# Designing a minibinder against the DOC protein

The target is the putative death-on-curing protein DOC from Leptospiraceae.

Target sequence: MLDDIIFLSIEDVILIHKNQIEMYGGAANIRDYGLLESAINQPMTTFDGVSLHPSLFDKAAAYLYYLCKNHPFLDGNKRVALASSLVFLDINGYDILDPNEILYDFVIGVAEGKYKIEEIKNTLESLAKLNI

Starting binder sequence: SLTPEEIKETFTRQMRILLTLLVRKARKQGKTEEEIEELAEKAWPKFVRLAQQYAKEFVEENIDELYEIFKEILKEALQ

The two are predicted to dock like this:
Amino acid sequence: MLDDIIFLSIEDVILIHKNQIEMYGGAANIRDYGLLESAINQPMTTFDGVSLHPSLFDKAAAYLYYLCKNHPFLDGNKRVALASSLVFLDINGYDILDPNEILYDFVIGVAEGKYKIEEIKNTLESLAKLNI
Amino acid sequence: SLTPEEIKETFTRQMRILLTLLVRKARKQGKTEEEIEELAEKAWPKFVRLAQQYAKEFVEENIDELYEIFKEILKEALQ
């Protein structure tokens, strides 16, 4: 149910980003706090009381899409976008299994504007396994 | 490449994120503290696999210490 979904806070995403920077390098600076906040609010956005991102996987795709698009950090925007999407799915009951290692190149394509948000949702859903 | 201290700091932050979210969700669902502890214990193998993605050898050599860190963070999240 929608009321049972756990969304990421801006503080959660900042910590996720810090972990990505420590693992893989780069600057930890926030480039634009307003664009960060905007991206984090997208998955819970409604219009006329209807979610713009109705399913769990639509919401996960919104994290990935808007963190890439808004580019809120100096470095690691692709990494935090993917990691935030995966953390969101994980706490809400789904592991993402990527045995063919497709997600690295996929996220590059997202950042380059190659994919619609629906395509991101379908990709994440195809890799998902229930973890509860 | 991460130093042992950087690995522990990364693990600590990762556990704070995941356990805080787990506790928040479980409390919203009305679960008791004992039930939340059980859910966290069931998730431990997954947390180990996540850490192995960035520090496989360190995790294998230091699993007991990482478990103690995990338990401390869970205790903090329940307070």

All structures and binding effects described here are computed predictions, not laboratory measurements.

## I17W

What happens when I17, in the binder's first helix, becomes tryptophan? Predicted binding is reduced, so the starting design remains the incumbent, the best so far. Isoleucine rests against target L15 and I16, whereas the variant has no reliable placement on the target. The large ring may not fit this hydrophobic patch.

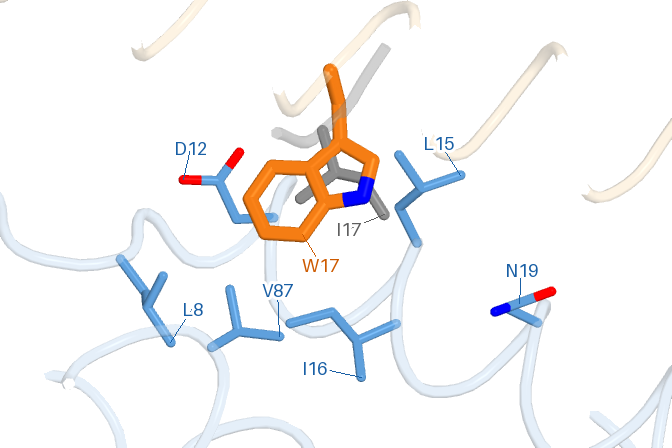
I17W, with the old side chain in gray, the new one in orange and target residues, including L15 and I16, in blue. Only one of the repeated predictions is pictured each time, with dashes for its possible hydrogen bonds; a bond that most other predictions lack is treated as absent in the text.

## L22V

How does the smaller valine do in place of L22, also in the first helix? Predicted binding is greatly improved, and this variant becomes the incumbent. Both side chains only graze target I91, though binder K28 gains a hydrogen bond to the backbone of target I5. The local contacts do not explain so large a gain.

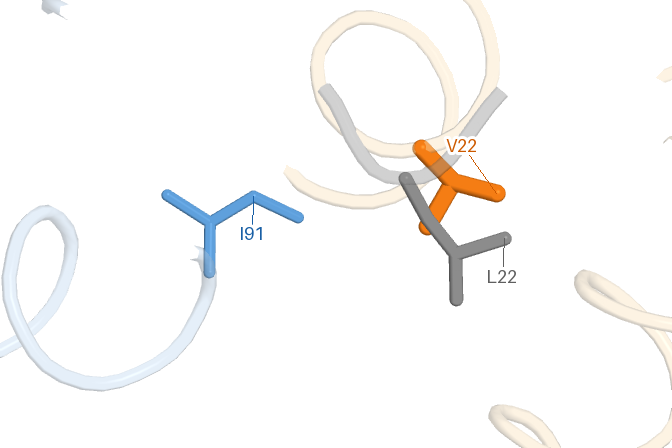
L22V beside target I91.

## R24E

What if the charge at first-helix R24 is reversed? Glutamate leaves predicted binding sharply reduced. Arginine lies against target I6, hydrogen-bonds to the backbone of target F7 and forms a salt bridge with target D12. The variant finds no convincing bound position, plausibly because glutamate cannot donate that hydrogen bond and repels D12.

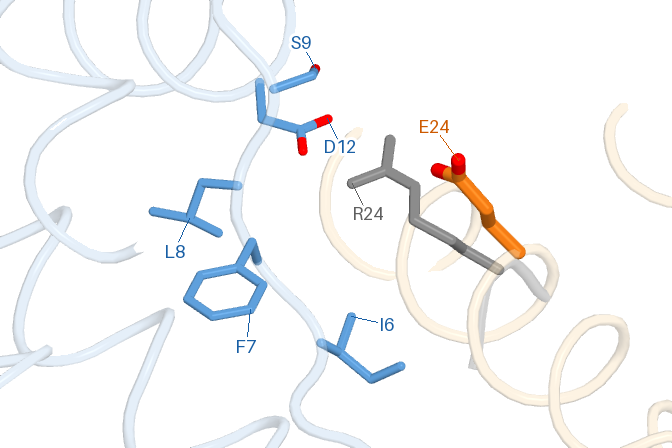
R24E, overlaid on the earlier design's pose, with target I6, F7 and D12.

## T10K

What does lysine do in place of T10, early in the first helix? Predicted binding is greatly reduced. Threonine touches target M23 and makes a backbone hydrogen bond with target N19, but with lysine the binder's placement becomes uncertain. A long, charged side chain probably sits poorly against methionine.

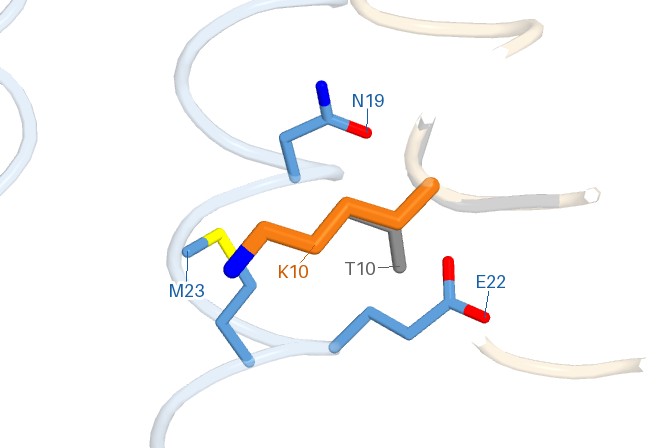
T10K, overlaid on the earlier design's pose, with target N19, E22 and M23.

## I17A

How does the binder fare with alanine at position 17? Its predicted binding is strongly reduced, and no dependable complex emerges. A methyl group likely cannot cover target L15 and I16 as isoleucine does. Together with the tryptophan result, this suggests that the patch suits a medium-sized hydrophobic residue.

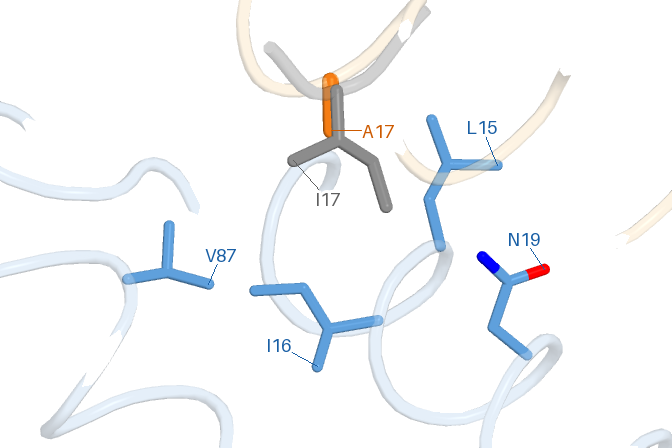
I17A, overlaid on the earlier design's pose, with target L15 and I16.

## V22M

What follows when binder V22 is lengthened to methionine? Predicted binding is reduced by a wide margin. Valine only brushes target I91, yet the methionine variant cannot be placed reliably. Losing such a light contact hardly accounts for the result.

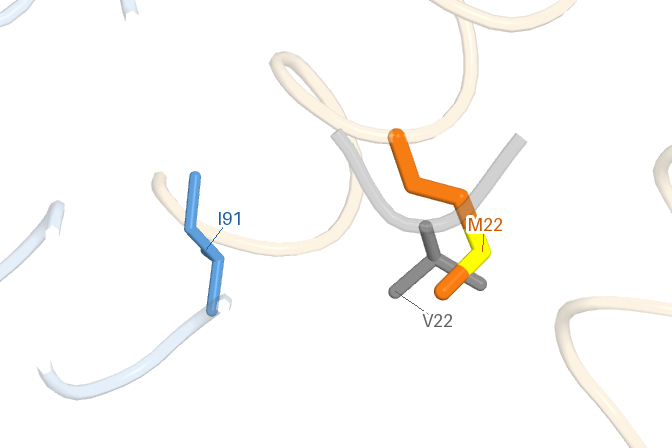
V22M near target I91.

## R24K

Can lysine stand in for binder R24? Predicted binding is greatly reduced, despite the conserved charge. Where arginine engages target I6, F7 and D12, lysine yields no trustworthy bound arrangement. Arginine's broad guanidinium group may be needed to reach both the F7 backbone and the D12 carboxylate.

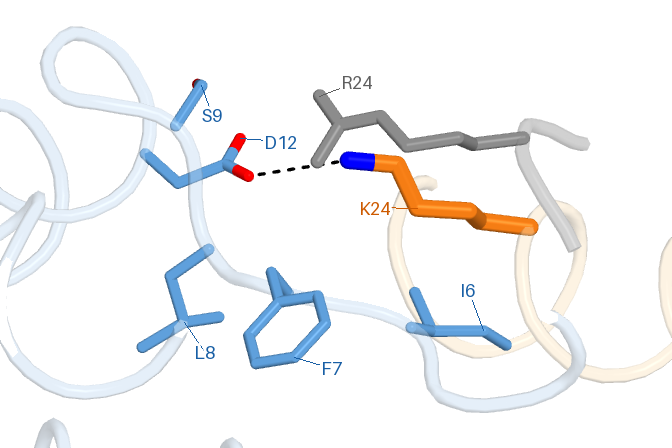
R24K with target I6, F7 and D12.

## T10V

What if binder T10 becomes valine, trading a hydroxyl for a methyl group? Predicted binding is greatly improved, and the incumbent now carries T10V and L22V. The backbone hydrogen bond with target N19 and the packing against target M23 persist, while binder Y54 gains contact with target Y24. A compact nonpolar residue probably suits M23 better than threonine or lysine does.

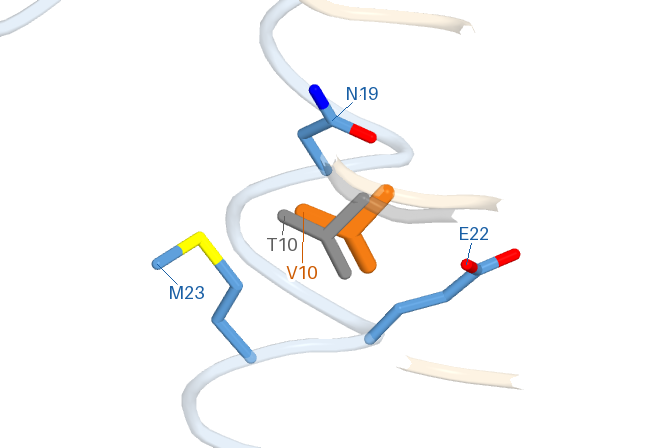
T10V with target N19, E22 and M23.

## V22F

How does an aromatic ring fare at binder position 22? With phenylalanine, predicted binding is strongly reduced. Like valine, it makes only glancing contact with target I91, and binder Y54 loses its contact with target Y24. The bulk might shift the binder's helices, but the contacts leave the cause open.

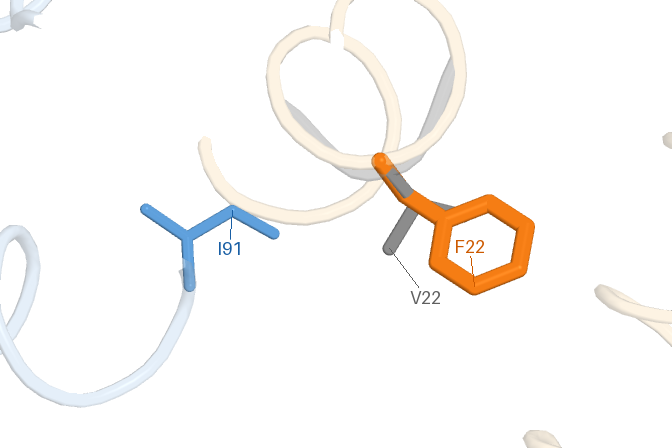
V22F beside target I91.

## K46H

What happens when K46, in the binder's second helix, becomes histidine? Predicted binding is reduced. Lysine's salt bridges with target D90 and D95 give way to a hydrogen bond with D90, and binder Y54 no longer meets target Y24. Shorter and mostly neutral, histidine seems a poorer partner for this acidic pair.

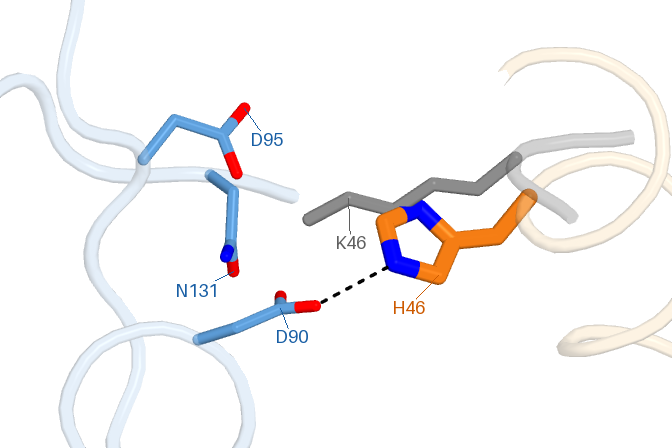
K46H with target D90 and D95.

## V22L alongside V10

With V10 in place, what does restoring leucine at binder position 22 do? Predicted binding is essentially unchanged, and the incumbent keeps valine. Either residue just skims target I91, although binder Y54 loses its contact with target Y24. Valine's earlier advantage appears to depend on the surrounding sequence.

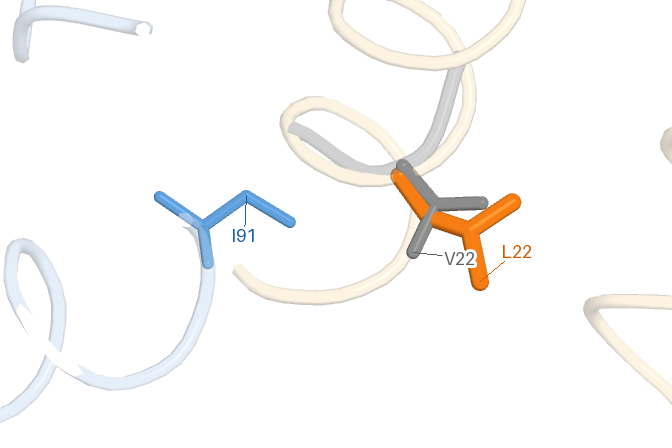
V22L beside target I91.

## R13T

What comes of shortening first-helix R13 to threonine? Predicted binding is improved, so R13T joins T10V and L22V in the incumbent. Arginine lies along target L15, K18 and N19, hydrogen-bonds to N19 and forms a salt bridge with target E22, but it also puts positive charge near K18. Threonine still contacts L15 and N19 and hydrogen-bonds to E22.

Binder E9 now forms a salt bridge with target K18, and binder Q14 settles against target N19, while binder Y54 parts from target Y24. Relief of charge repulsion, together with the new contacts, may outweigh what is lost.

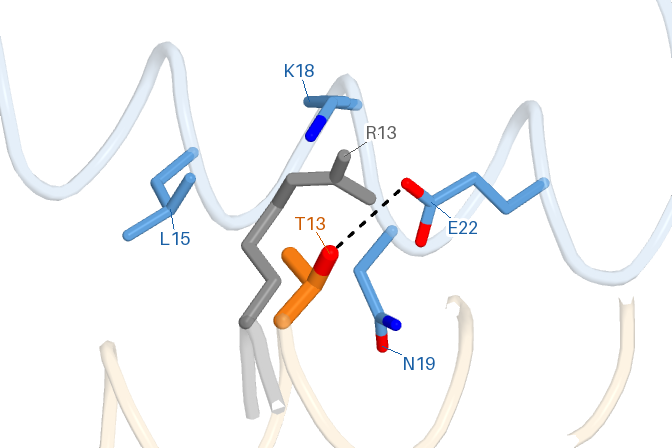
R13T with target L15, K18, N19 and E22.

## V22L alongside V10 and T13

Does leucine at binder position 22 behave differently once T13 is present? Predicted binding stays about the same as the incumbent's, and valine is retained. Contact with target I91 is marginal before and after, and no other contact changes.

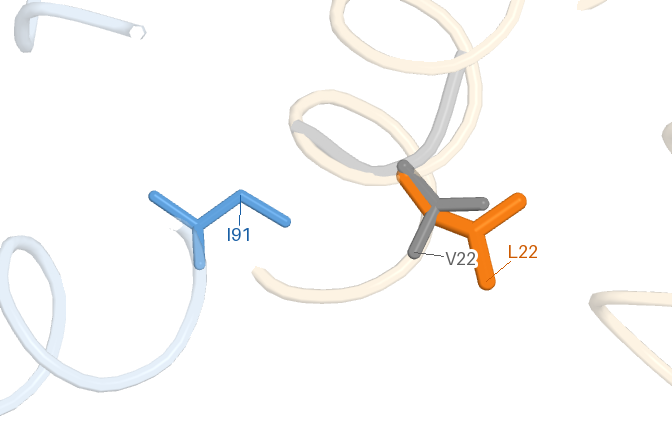
V22L near target I91.

## K46T

How does threonine do in place of binder K46? The mutation leaves predicted binding reduced. The salt bridges with target D90 and D95 disappear, and threonine makes no lasting contact with the target. As with histidine, lost reach and charge are the likely cause.

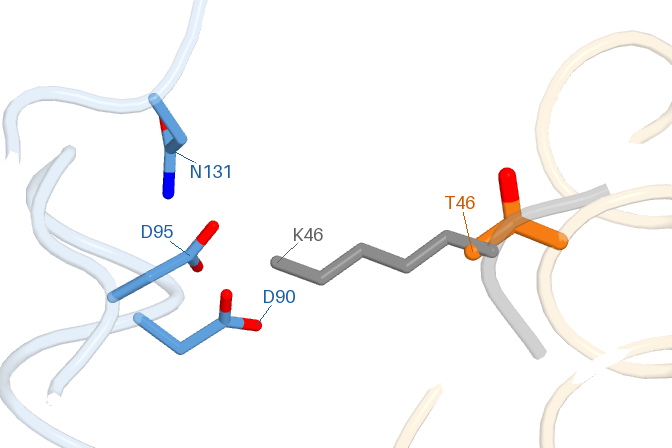
K46T with target D90 and D95.

## Q14D

What if Q14, in the binder's first helix, becomes aspartate? Predicted binding is greatly reduced. Aspartate keeps a hydrogen bond to target N19 but loses glutamine's packing against it, while binder R16 gains contact with target L15. The shorter side chain may fit less snugly, and its charge may be costly to shield from water.

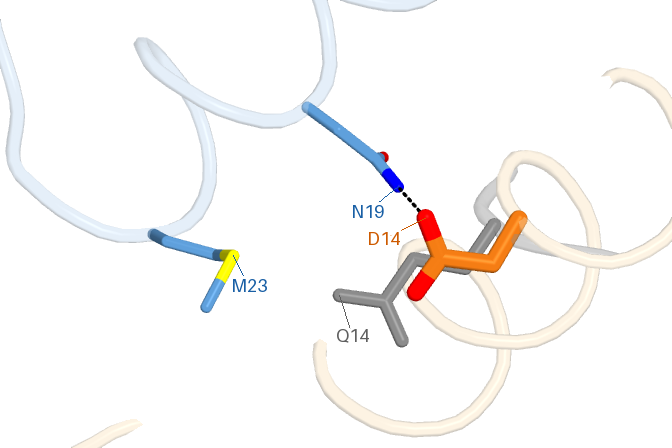
Q14D with target N19 and M23.

## R24H

What does histidine do at binder position 24? Predicted binding is sharply reduced. It still touches target I6, but the hydrogen bond to the target F7 backbone and the salt bridge with target D12 are gone. Farther away, binder Q14 loses its hold on target N19, and binder E9 exchanges its salt bridge with target K18 for contact with target E22. Arginine thus seems to help position the whole helix.

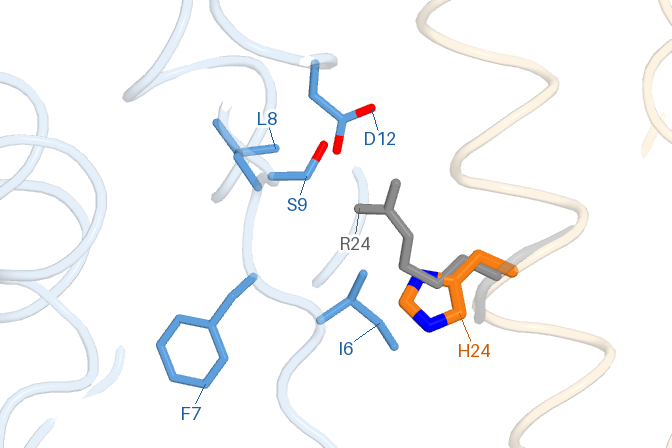
R24H with target I6, F7 and D12.

## The final design

The best design overall carries T10V, R13T and L22V. Its predicted binding is greatly improved over the start, and its interface is modelled with confidence.

Final binder sequence: SLTPEEIKEVFTTQMRILLTLVVRKARKQGKTEEEIEELAEKAWPKFVRLAQQYAKEFVEENIDELYEIFKEILKEALQ

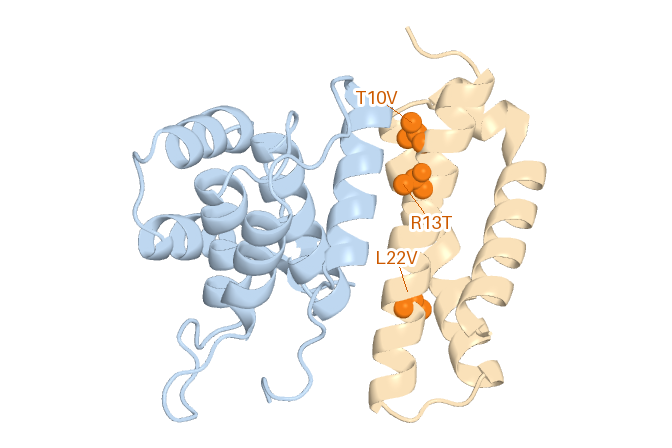
The final complex, with the target in pale blue, the binder in pale orange and the side chains that differ from the start as orange spheres.

## What this target wants from a binder

The predictions favor a first helix that presents well-sized nonpolar side chains: compact valine at position 10 against target M23, and isoleucine at 17 against target L15 and I16. Among polar residues, they favor threonine over arginine at 13 near target K18, glutamine at 14 against target N19, and especially arginine at 24, which joins the target's F7 backbone and D12. On the second helix, they prefer a long, positive lysine at 46 facing target D90 and D95. Binder L21, K25, K28 and Y54 also contact the target in the model, though no variant tests them.

The predictions argue against lysine at binder position 10, aspartate at 14, very small or very large residues at 17, glutamate, lysine or histidine at 24, and shorter, uncharged residues at 46. Position 22 matters despite scarcely reaching the target: valine and leucine do about equally well once V10 is present, while methionine and phenylalanine are best avoided.